How a nanobody settles on a sigma factor, one mutation at a time

The target was a sigma factor from Neglectibacter timonensis, possibly a single domain of it; sigma factors guide bacterial RNA polymerase to its promoters. The binder was a nanobody, a single antibody domain that grips mainly through three loops, CDR1, CDR2 and CDR3. Every structure and binding effect here was predicted by scoring modelled interfaces; none was measured. Residues were numbered sequentially along each chain.

Target sequence: MVEKPKTAVLIQAARKGDRQAFTTLIGFYRQTLYATAMAITHNENNAMDAIQDTVLSMWEKLGSLKKPAYFKSWMTRILINRKLQVQVGHPAVENWGFR
Starting nanobody: QVQLQESGGGLVQAGGSLRLSCAASGNTSGFISIGWYRQAPGKERELVASIILDWFIRYADSVKGRFTISRDNAKNTVYLQMNSLKPEDTAVYYCAAIVVRSSYSPSGKKARDIYWGQGTQVTVSS

The predicted pose of the binder on its target:
């Protein structure tokens, strides 16, 4: 009971730019993110890259989440789709606009 | 606008230790990832260590067990404790932060910004 109302409140705060709320929200799912990323990549560094890309995409796309109840499946879909993009064209450090 | 300022670099003998600091100033509310990269002469810049949203830490394989990244959110500062330093650790060390801008735009493919510090030299003598 406490987790469901707390998640919805955190999602709304994160949508308004509250990074601390977003960090707390991700903390509830950190084991899910880690386990799923490891299952896909089989390599801890690649898993952390996939998690970073997923977290960045989630922060960008929180407005597209239609209902708080869909958060976990929405997050998992982003991670799986990011893994496919990472395998094809992962941004390297030199692709981050070095000058 | 965000600025990153590294400090703590210097010359140290092999086996020694240094602690780097990266102070962040300005609007840090959008930080998703912050960490350390390094570049030796003639080599590509590479990841050393980074923290993702306080929950995930990654290290380059070459530094695991010797380097520790940590953060003090009250001071907006990230640290890199470097122990058991080797000559191959000689490089310019850069602090970097990844931020996501909140605006959506069809023309704005860069929804993400990266901020780099100016770098601090670490030299490990044999």
């Amino acid at each position: 009971m406490v987790e469901k109302p707390k998640t919805a409140v955190l999602i709304q705060a994160a949508r308004k730019g509250d990074r601390q709320a977003f960090t707390t929200l991700i903390g509830f799912y950190r084991q899910t993110l880690y386990a799923t990323a490891m299952a896909i990549t089989h390599n801890e560094n690649n898993a952390m890259d996939a998690i970073q890309d997923t977290v960045l995409s989630m922060w960008e796309k929180l407005g597209s989440l239609k209902k708080p109840a869909y958060f976990k499946s929405w997050m998992t879909r982003i991670l799986i789709n990011r893994k496919l993009q990472v395998q094809v064209g992962h941004p390297a450090v030199e692709n981050w606009g070095f000058r | 606008q965000v600025q990153l300022q590294e400090s703590g670099g210097g010359l140290v003998q092999a086996g020694g230790s240094l602690r780097l600091s990266c102070a962040a100033s300005g609007n840090t509310s959008g930080f998703i990832s912050i960490g350390w990269y390094r570049q030796a002469p003639g080599k590509e810049r590479e990841l050393v260590a980074s923290i993702i949203l306080d929950w995930f830490i990654r290290y380059a394989d070459s530094v695991k067990g010797r380097f520790t990244i940590s953060r003090d959110n009250a001071k907006n500062t990230v640290y890199l404790q470097m122990n058991s330093l080797k000559p191959e650790d000689t490089a310019v060390y850069y602090c970097a932060a990844i931020v996501v801008r909140s605006s959506y735009s069809p023309s704005g493919k860069k929804a993400r910004d990266i901020y780099w510090g100016q770098g601090t030299q670490v030299t490990v003598s044999s």

The starting nanobody lay across a largely helical face of the target. In its CDR2, Leu53 and Phe56 sat on an oily patch that included the target's Phe22, Ile26, Leu33 and Val55, while Trp55 covered Thr23 and Arg30. Arg58 paired its positive charge with the target's Asp49. From CDR1, Ile32 met Leu56 and Trp59 and Ser33 hydrogen-bonded to Gln52. From CDR3, Val100 rested on Leu56 and Trp59, and Arg112 formed salt bridges with Asp53 and Glu60. This design was the first reference; each round was judged against the reference of the moment.

With p.Ser50Thr/p.Trp55Asn/p.Arg58Asn introduced in round one, the predicted affinity of the binder for the target held steady, so the reference stayed. All three positions were in CDR2. Asn55 kept the hydrogen bond to the backbone of the target's Thr23 but lost the tryptophan's broad packing. Asn58 lost the salt bridge to Asp49 and hydrogen-bonded to Asn45 instead. New polar contacts may have offset the losses, though the three effects could not be separated.

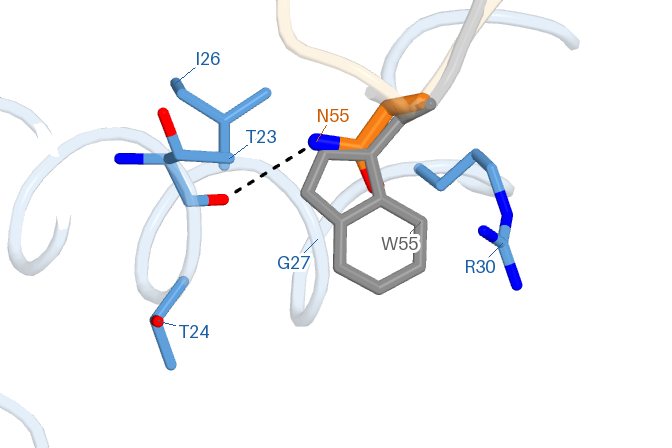
The target bound by the p.Trp55Asn variant, with the old side chain in gray, the new one in orange and the target's Thr23, Thr24, Ile26, Gly27 and Arg30 in blue. The close-ups each come from a single predicted structure, whose polar contacts are dashed; the discussion ignores those that don't recur across predictions.

The p.Gly30Leu/p.Leu53Phe/p.Val100Ile/p.Ala111Met variant of round two was a drop, predicted to bind the target worse. In CDR1, Leu30 gained packing on the target's Arg19 and Gln20. In CDR2, Phe53 lost Phe22 but kept Thr23, Ile26 and Val55. In CDR3, Ile100 gave up Leu56 and Glu60 for Arg19 and Phe22, and Met111 touched nothing. The whole binder shifted, and Trp55 and Arg112 each lost a hydrogen bond. The added bulk may have forced that shift, but no single mutation could be blamed.

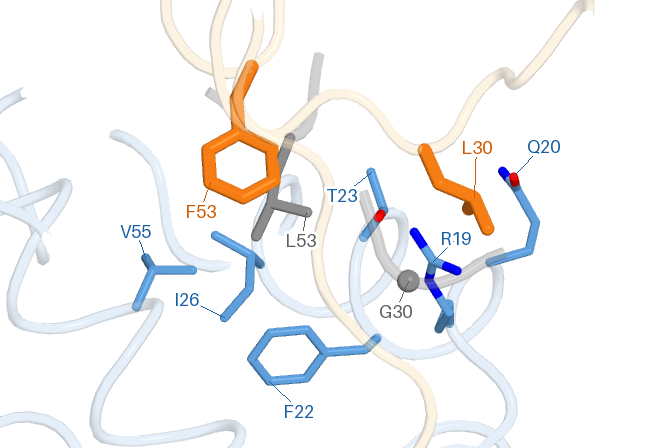
The target bound by the round's variant, close on p.Leu53Phe and p.Gly30Leu, with the target's Arg19, Gln20, Phe22, Thr23, Ile26 and Val55 drawn.

With p.Ser33Lys/p.Ser102Ile/p.Ser105Leu introduced in round three, the predicted affinity of the binder for the target rose, and all three mutations were carried into a new reference. Lys33, in CDR1, kept the hydrogen bond to the target's Gln52 and added packing on Trp96. In CDR3, Ile102 only grazed Arg15 and Leu105 made no contact. The binder also shifted, and Ser50 gained hydrogen bonds to Gln52. Lysine's longer side chain probably helped by reaching further, but the trio was never split.

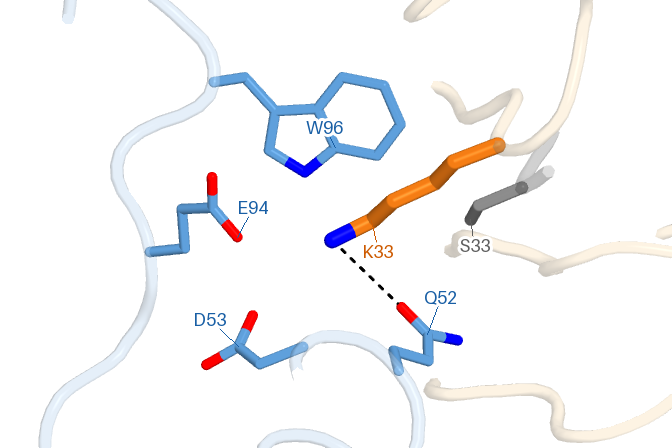
The target bound by the p.Ser33Lys variant, with the target's Gln52, Asp53, Glu94 and Trp96 drawn.

The p.Ile34Asn/p.Ile57Leu/p.Arg58Gln/p.Val100Pro variant of round four was a drop, predicted to bind the target worse. In CDR2, Gln58 kept only the target's Met48, losing Asn45 and the salt bridge to Asp49. Pro100, in CDR3, exchanged Glu60 for Leu56 while holding Trp59. Asn34 and Leu57 had little contact before or after. The binder shifted, and Ser50 lost its hydrogen bonds to Gln52. The missing charge pair was a plausible cost, though one of several changes.

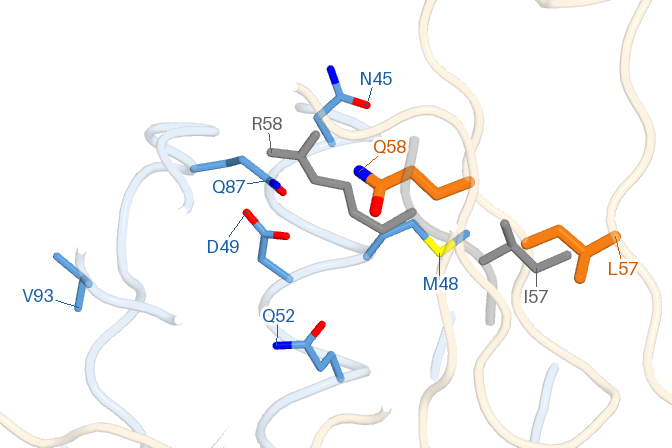
The target bound by the round's variant, close on p.Arg58Gln and p.Ile57Leu, with the target's Asn45, Met48, Asp49, Gln52, Gln87 and Val93 drawn.

With p.Ala111Thr introduced in round five, the predicted affinity of the binder for the target held steady, and the reference was unchanged. This CDR3 residue had no lasting contact with the target as alanine or as threonine, which probably explains the indifference.

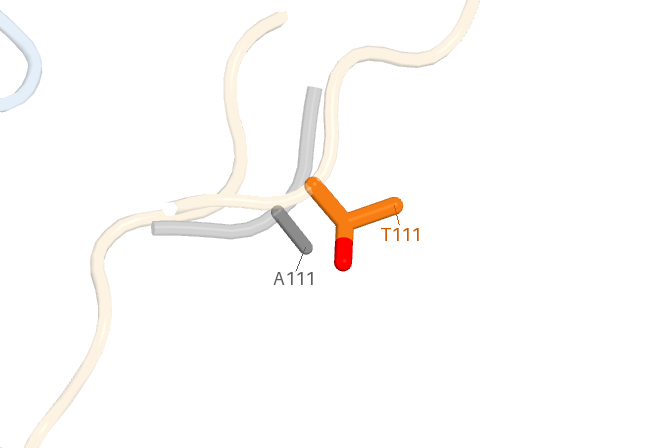
The target bound by the p.Ala111Thr variant, with no target residue close enough to be drawn.

The p.Gly30Val/p.Ile51Met/p.Leu53Val variant of round six brought no gain and no loss in predicted binding, and was not adopted. Val53, in CDR2, kept the target's Phe22 and Thr23 but no longer reached Ile26 or Val55. Val30 and Met51 made only glancing contacts, as their predecessors had. Elsewhere Ile98 gained Phe98 of the target, while two binder residues let go of Trp96. Valine, still oily though shorter, may have preserved enough of the patch.

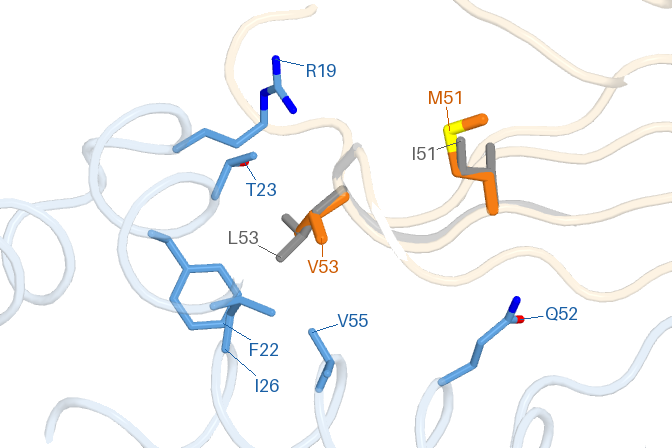
The target bound by the round's variant, close on p.Leu53Val and p.Ile51Met, with the target's Arg19, Phe22, Thr23, Ile26, Gln52 and Val55 drawn.

With p.Ser29Asn/p.Phe56Gln/p.Val100Ile/p.Ile102Val introduced in round seven, the predicted affinity of the binder for the target fell steeply, and the reference stood. Phe56, in CDR2, had covered the target's Ile26, Arg30, Leu33, Met48, Ile51 and Val55; Gln56 kept just Met48 and Ile51, adding Gln52. Ile100 gained a backbone hydrogen bond to Trp59, Val102 packed on Gly17, and Asn29 barely reached the target. A polar side chain in an oily pocket was the likeliest cost, but the four mutations came together.

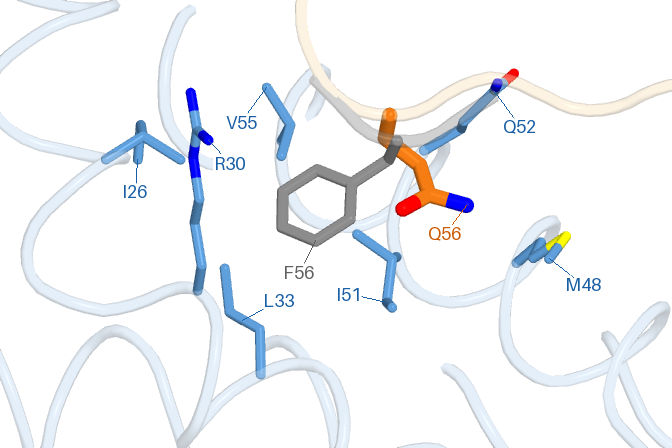
The target bound by the p.Phe56Gln variant, with the target's Ile26, Arg30, Leu33, Met48, Ile51, Gln52 and Val55 drawn.

The p.Ser29Trp/p.Phe56Leu/p.Arg58Gly variant of round eight was a drop, predicted to bind the target worse. Leu56 was oily but smaller than phenylalanine, and held only the target's Met48 and Ile51. Gly58 had no side chain with which to meet Asn45, Met48 or Asp49. Trp29, in CDR1, merely brushed Arg19. The binder shifted: Phe31 gained Phe22, Val55 and Trp59, while Ile32 lost Leu56 and Trp59. Lost contact area and charge in CDR2 probably outweighed the gains, with the shares unknown.

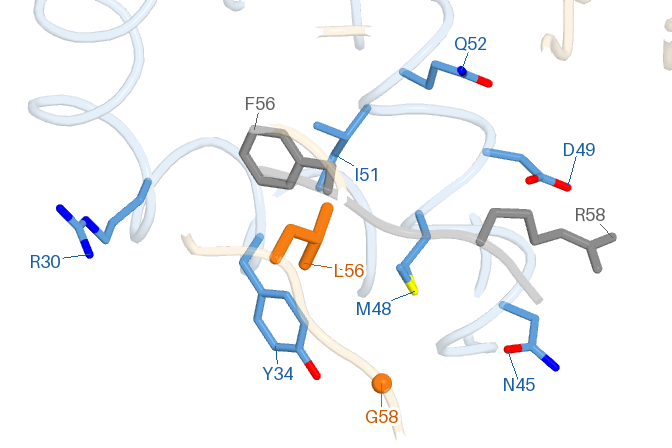
The target bound by the round's variant, close on p.Phe56Leu and p.Arg58Gly, with the target's Arg30, Tyr34, Asn45, Met48, Asp49, Ile51 and Gln52 drawn.

With p.Leu53Trp introduced in round nine, the predicted affinity of the binder for the target fell, and the reference was kept. Trp53 held all four of leucine's partners, Phe22, Thr23, Ile26 and Val55, and even added a hydrogen bond to Thr23. Its neighbors paid: Asp54 lost its packing on Thr23, and Trp55 its hydrogen bond to that residue's backbone. The larger side chain probably crowded them.

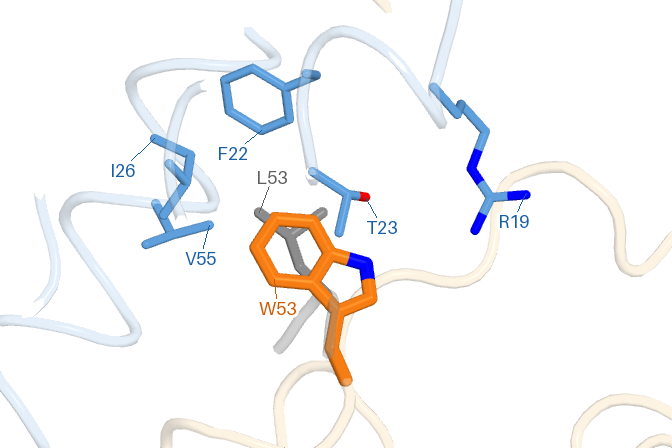
The target bound by the p.Leu53Trp variant, with the target's Arg19, Phe22, Thr23, Ile26 and Val55 drawn.

The p.Ile52Val variant of round ten was a keeper, predicted to bind the target better, and Val52 joined the reference. This CDR2 residue kept the target's Gln52 and Val55 but gave up Leu56, which Lys33 then covered. Trp55 lost Ile26, and Lys110 lost Glu60. The smaller side chain may have made room for Lys33, although the contacts alone did not fully account for the gain.

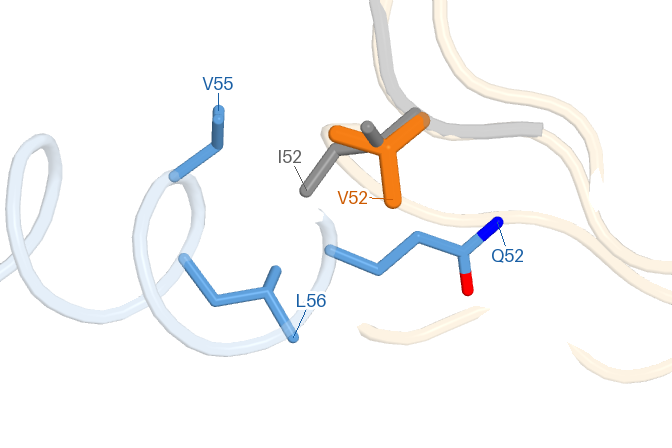
The target bound by the p.Ile52Val variant, with the target's Gln52, Val55 and Leu56 drawn.

With p.Asp54Thr/p.Ala97Val/p.Val100Ile introduced in round eleven, the predicted affinity of the binder for the target held steady, and none was carried forward. In CDR2, Thr54 only skimmed the target's Thr23, where Asp54 had packed. In CDR3, Val97 made no contact, while Ile100 kept Trp59 and Glu60 and added Leu56. Ile98 and Arg112 both lost Leu56, so gain and loss there may have cancelled.

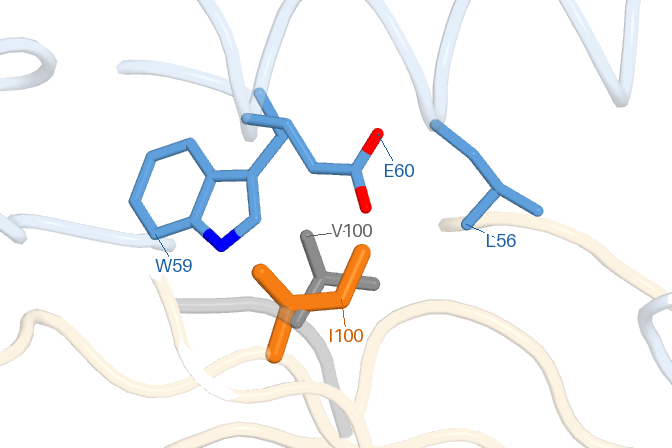
The target bound by the p.Val100Ile variant, with the target's Leu56, Trp59 and Glu60 drawn.

The p.Trp55Leu variant of round twelve brought no gain and no loss in predicted binding, and the reference stayed. Leu55 lost the hydrogen bond to the backbone of the target's Thr23 and the packing on Gly27 and Arg30, but still packed on Thr23 and picked up Ile26. Thr28 gained a backbone hydrogen bond to Arg19. As with Asn55 earlier, the large aromatic ring did not appear essential here.

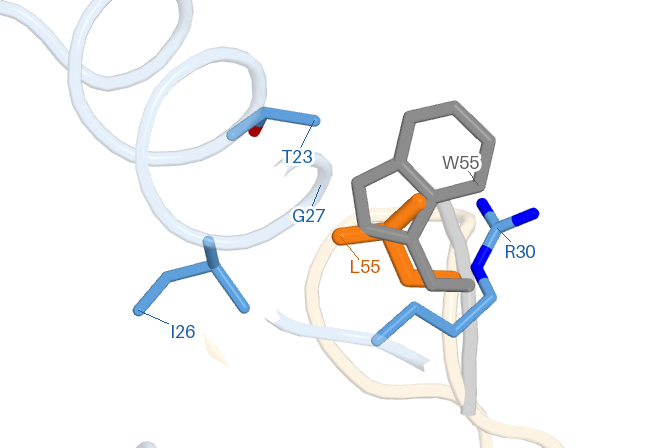
The target bound by the p.Trp55Leu variant, with the target's Thr23, Ile26, Gly27 and Arg30 drawn.

With p.Arg58Lys introduced in round thirteen, the predicted affinity of the binder for the target held steady, and Arg58 remained. Lys58 lost its packing on the target's Asn45 but kept the salt bridge to Asp49. Lysine carries the same positive charge as arginine, which probably preserved the main attraction.

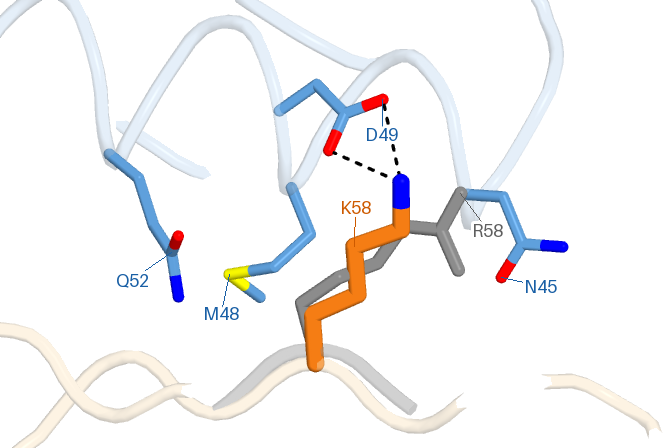
The target bound by the p.Arg58Lys variant, with the target's Asn45, Met48, Asp49 and Gln52 drawn.

The p.Ile98Leu variant of round fourteen brought no gain and no loss in predicted binding, and was left behind. Leu98, in CDR3, stayed on the target's Leu56 and added Trp96, while Arg112 lost its packing on Leu56 and Glu60. Swapping one oily side chain for another of equal size probably changed little overall.

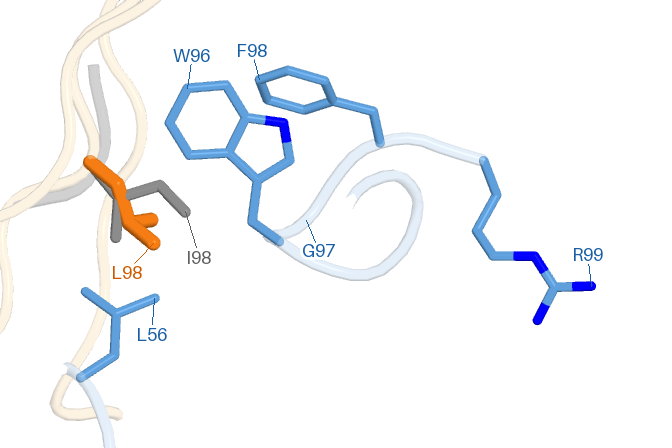
The target bound by the p.Ile98Leu variant, with the target's Leu56, Trp96, Gly97, Phe98 and Arg99 drawn.

With p.Arg58His introduced in round fifteen, the predicted affinity of the binder for the target fell, and the reference held. His58 gained a hydrogen bond to the target's Asn45 and packing on Met48, but lost the salt bridge to Asp49. Histidine is often uncharged at neutral pH, so a weaker pull on Asp49 was the likely cause. Asn58, which also lacked the charge, had held level in round one, but only alongside other changes.

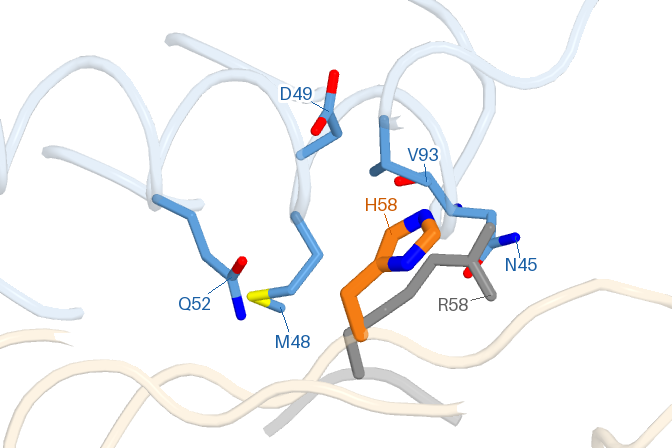
The target bound by the p.Arg58His variant, with the target's Asn45, Met48, Asp49, Gln52 and Val93 drawn.

The p.Tyr104Asp variant of round sixteen brought no gain and no loss in predicted binding, and was not adopted. Tyr104, in CDR3, had hydrogen-bonded to the backbone of the target's Arg15; Asp104 had no lasting contact. That bond probably contributed little.

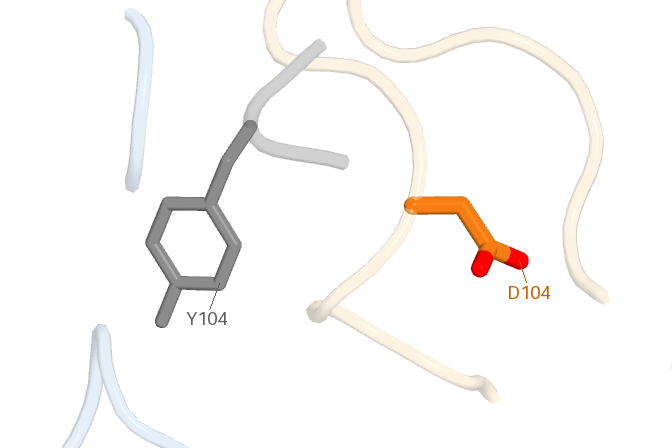
The target bound by the p.Tyr104Asp variant, with the old binder laid onto the new pose and no target residue close enough to be drawn.

With p.Ile34Met/p.Asp54Val/p.Ile98Val/p.Ser103Glu introduced in round seventeen, the predicted affinity of the binder for the target rose, and all four entered the reference. Met34 made no contact, Val54 only grazed the target's Thr23, and Val98 let go of Leu56. Glu103, in CDR3, formed a backbone-to-backbone hydrogen bond with Glu60. Thr28, Ser29 and Asn73 gained backbone hydrogen bonds to Arg19, while Phe31 lost its own. The added hydrogen bonds may have driven the gain, but none of the four mutations was tested alone.

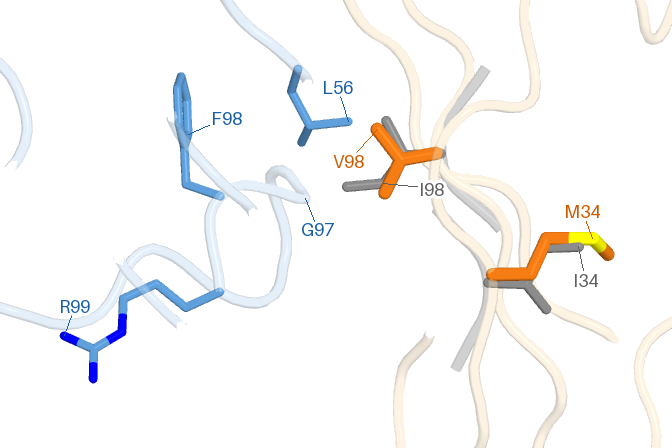
The target bound by the round's variant, close on p.Ile98Val and p.Ile34Met, with the target's Leu56, Gly97, Phe98 and Arg99 drawn.

The p.Phe31Tyr variant of round eighteen brought no gain and no loss in predicted binding, and Phe31 stayed. Either side chain, in CDR1, only brushed the target's Arg19. Nearby Ser29 gained a hydrogen bond to the backbone of Gly17, evidently without much effect.

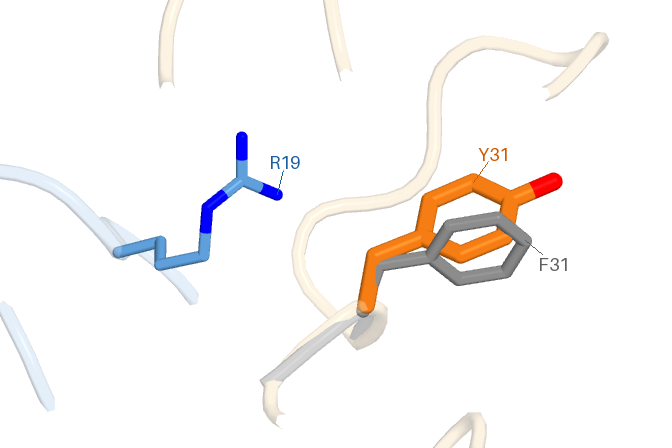
The target bound by the p.Phe31Tyr variant, with the target's Arg19 drawn.

With p.Arg101Tyr introduced in round nineteen, the predicted affinity of the binder for the target held steady, and Arg101 was retained. In CDR3, both side chains made only slight contact with the target's Glu60, so there was probably little to lose or gain.

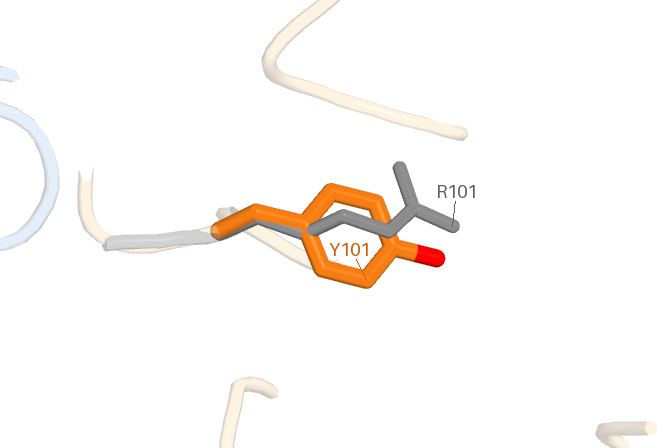
The target bound by the p.Arg101Tyr variant, with no target residue close enough to be drawn.

That was the last round. The best design was the reference set in round seventeen, carrying p.Ser33Lys, p.Ile34Met, p.Ile52Val, p.Asp54Val, p.Ile98Val, p.Ser102Ile, p.Ser103Glu and p.Ser105Leu. Its predicted gain over the starting nanobody was large.

Final nanobody: QVQLQESGGGLVQAGGSLRLSCAASGNTSGFIKMGWYRQAPGKERELVASIVLVWFIRYADSVKGRFTISRDNAKNTVYLQMNSLKPEDTAVYYCAAVVVRIEYLPSGKKARDIYWGQGTQVTVSS

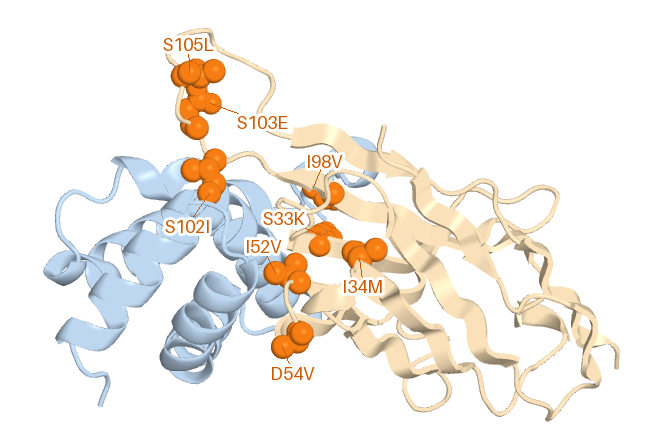
The whole final complex, with the target in pale blue, the binder in pale orange and the side chains that differ from the start shown as orange spheres.

What did this target want from a binder? The predictions favored an oily CDR2 over the helical patch formed by Phe22, Ile26, Leu33, Met48, Ile51 and Val55. At position 53 they favored a medium-sized aliphatic side chain: leucine served best, valine held level in company, and tryptophan alone cost affinity, as did the set containing phenylalanine. At 56 they favored phenylalanine, since the sets with glutamine or leucine both lost, though neither was tested alone. At 52, valine beat isoleucine in a clean comparison.

At 58, a full positive charge facing Asp49 was the safest choice: lysine matched arginine and histidine did not, while asparagine's level result, in a mixed set, left some doubt. At 33, lysine reaching Gln52 and Leu56 looked promising, but it arrived with two other mutations. At 100, valine was a sound default, as isoleucine never came with a gain in three sets and proline came with a loss.

Positions 55, 101, 104 and 111 tolerated single substitutions, so they offer room to adjust other properties. The things to avoid were polar or shrunken side chains at 56, bulky aromatics at 53, and loss of the charge at 58. The gains from the round-seventeen set are best kept together until its members are tested separately.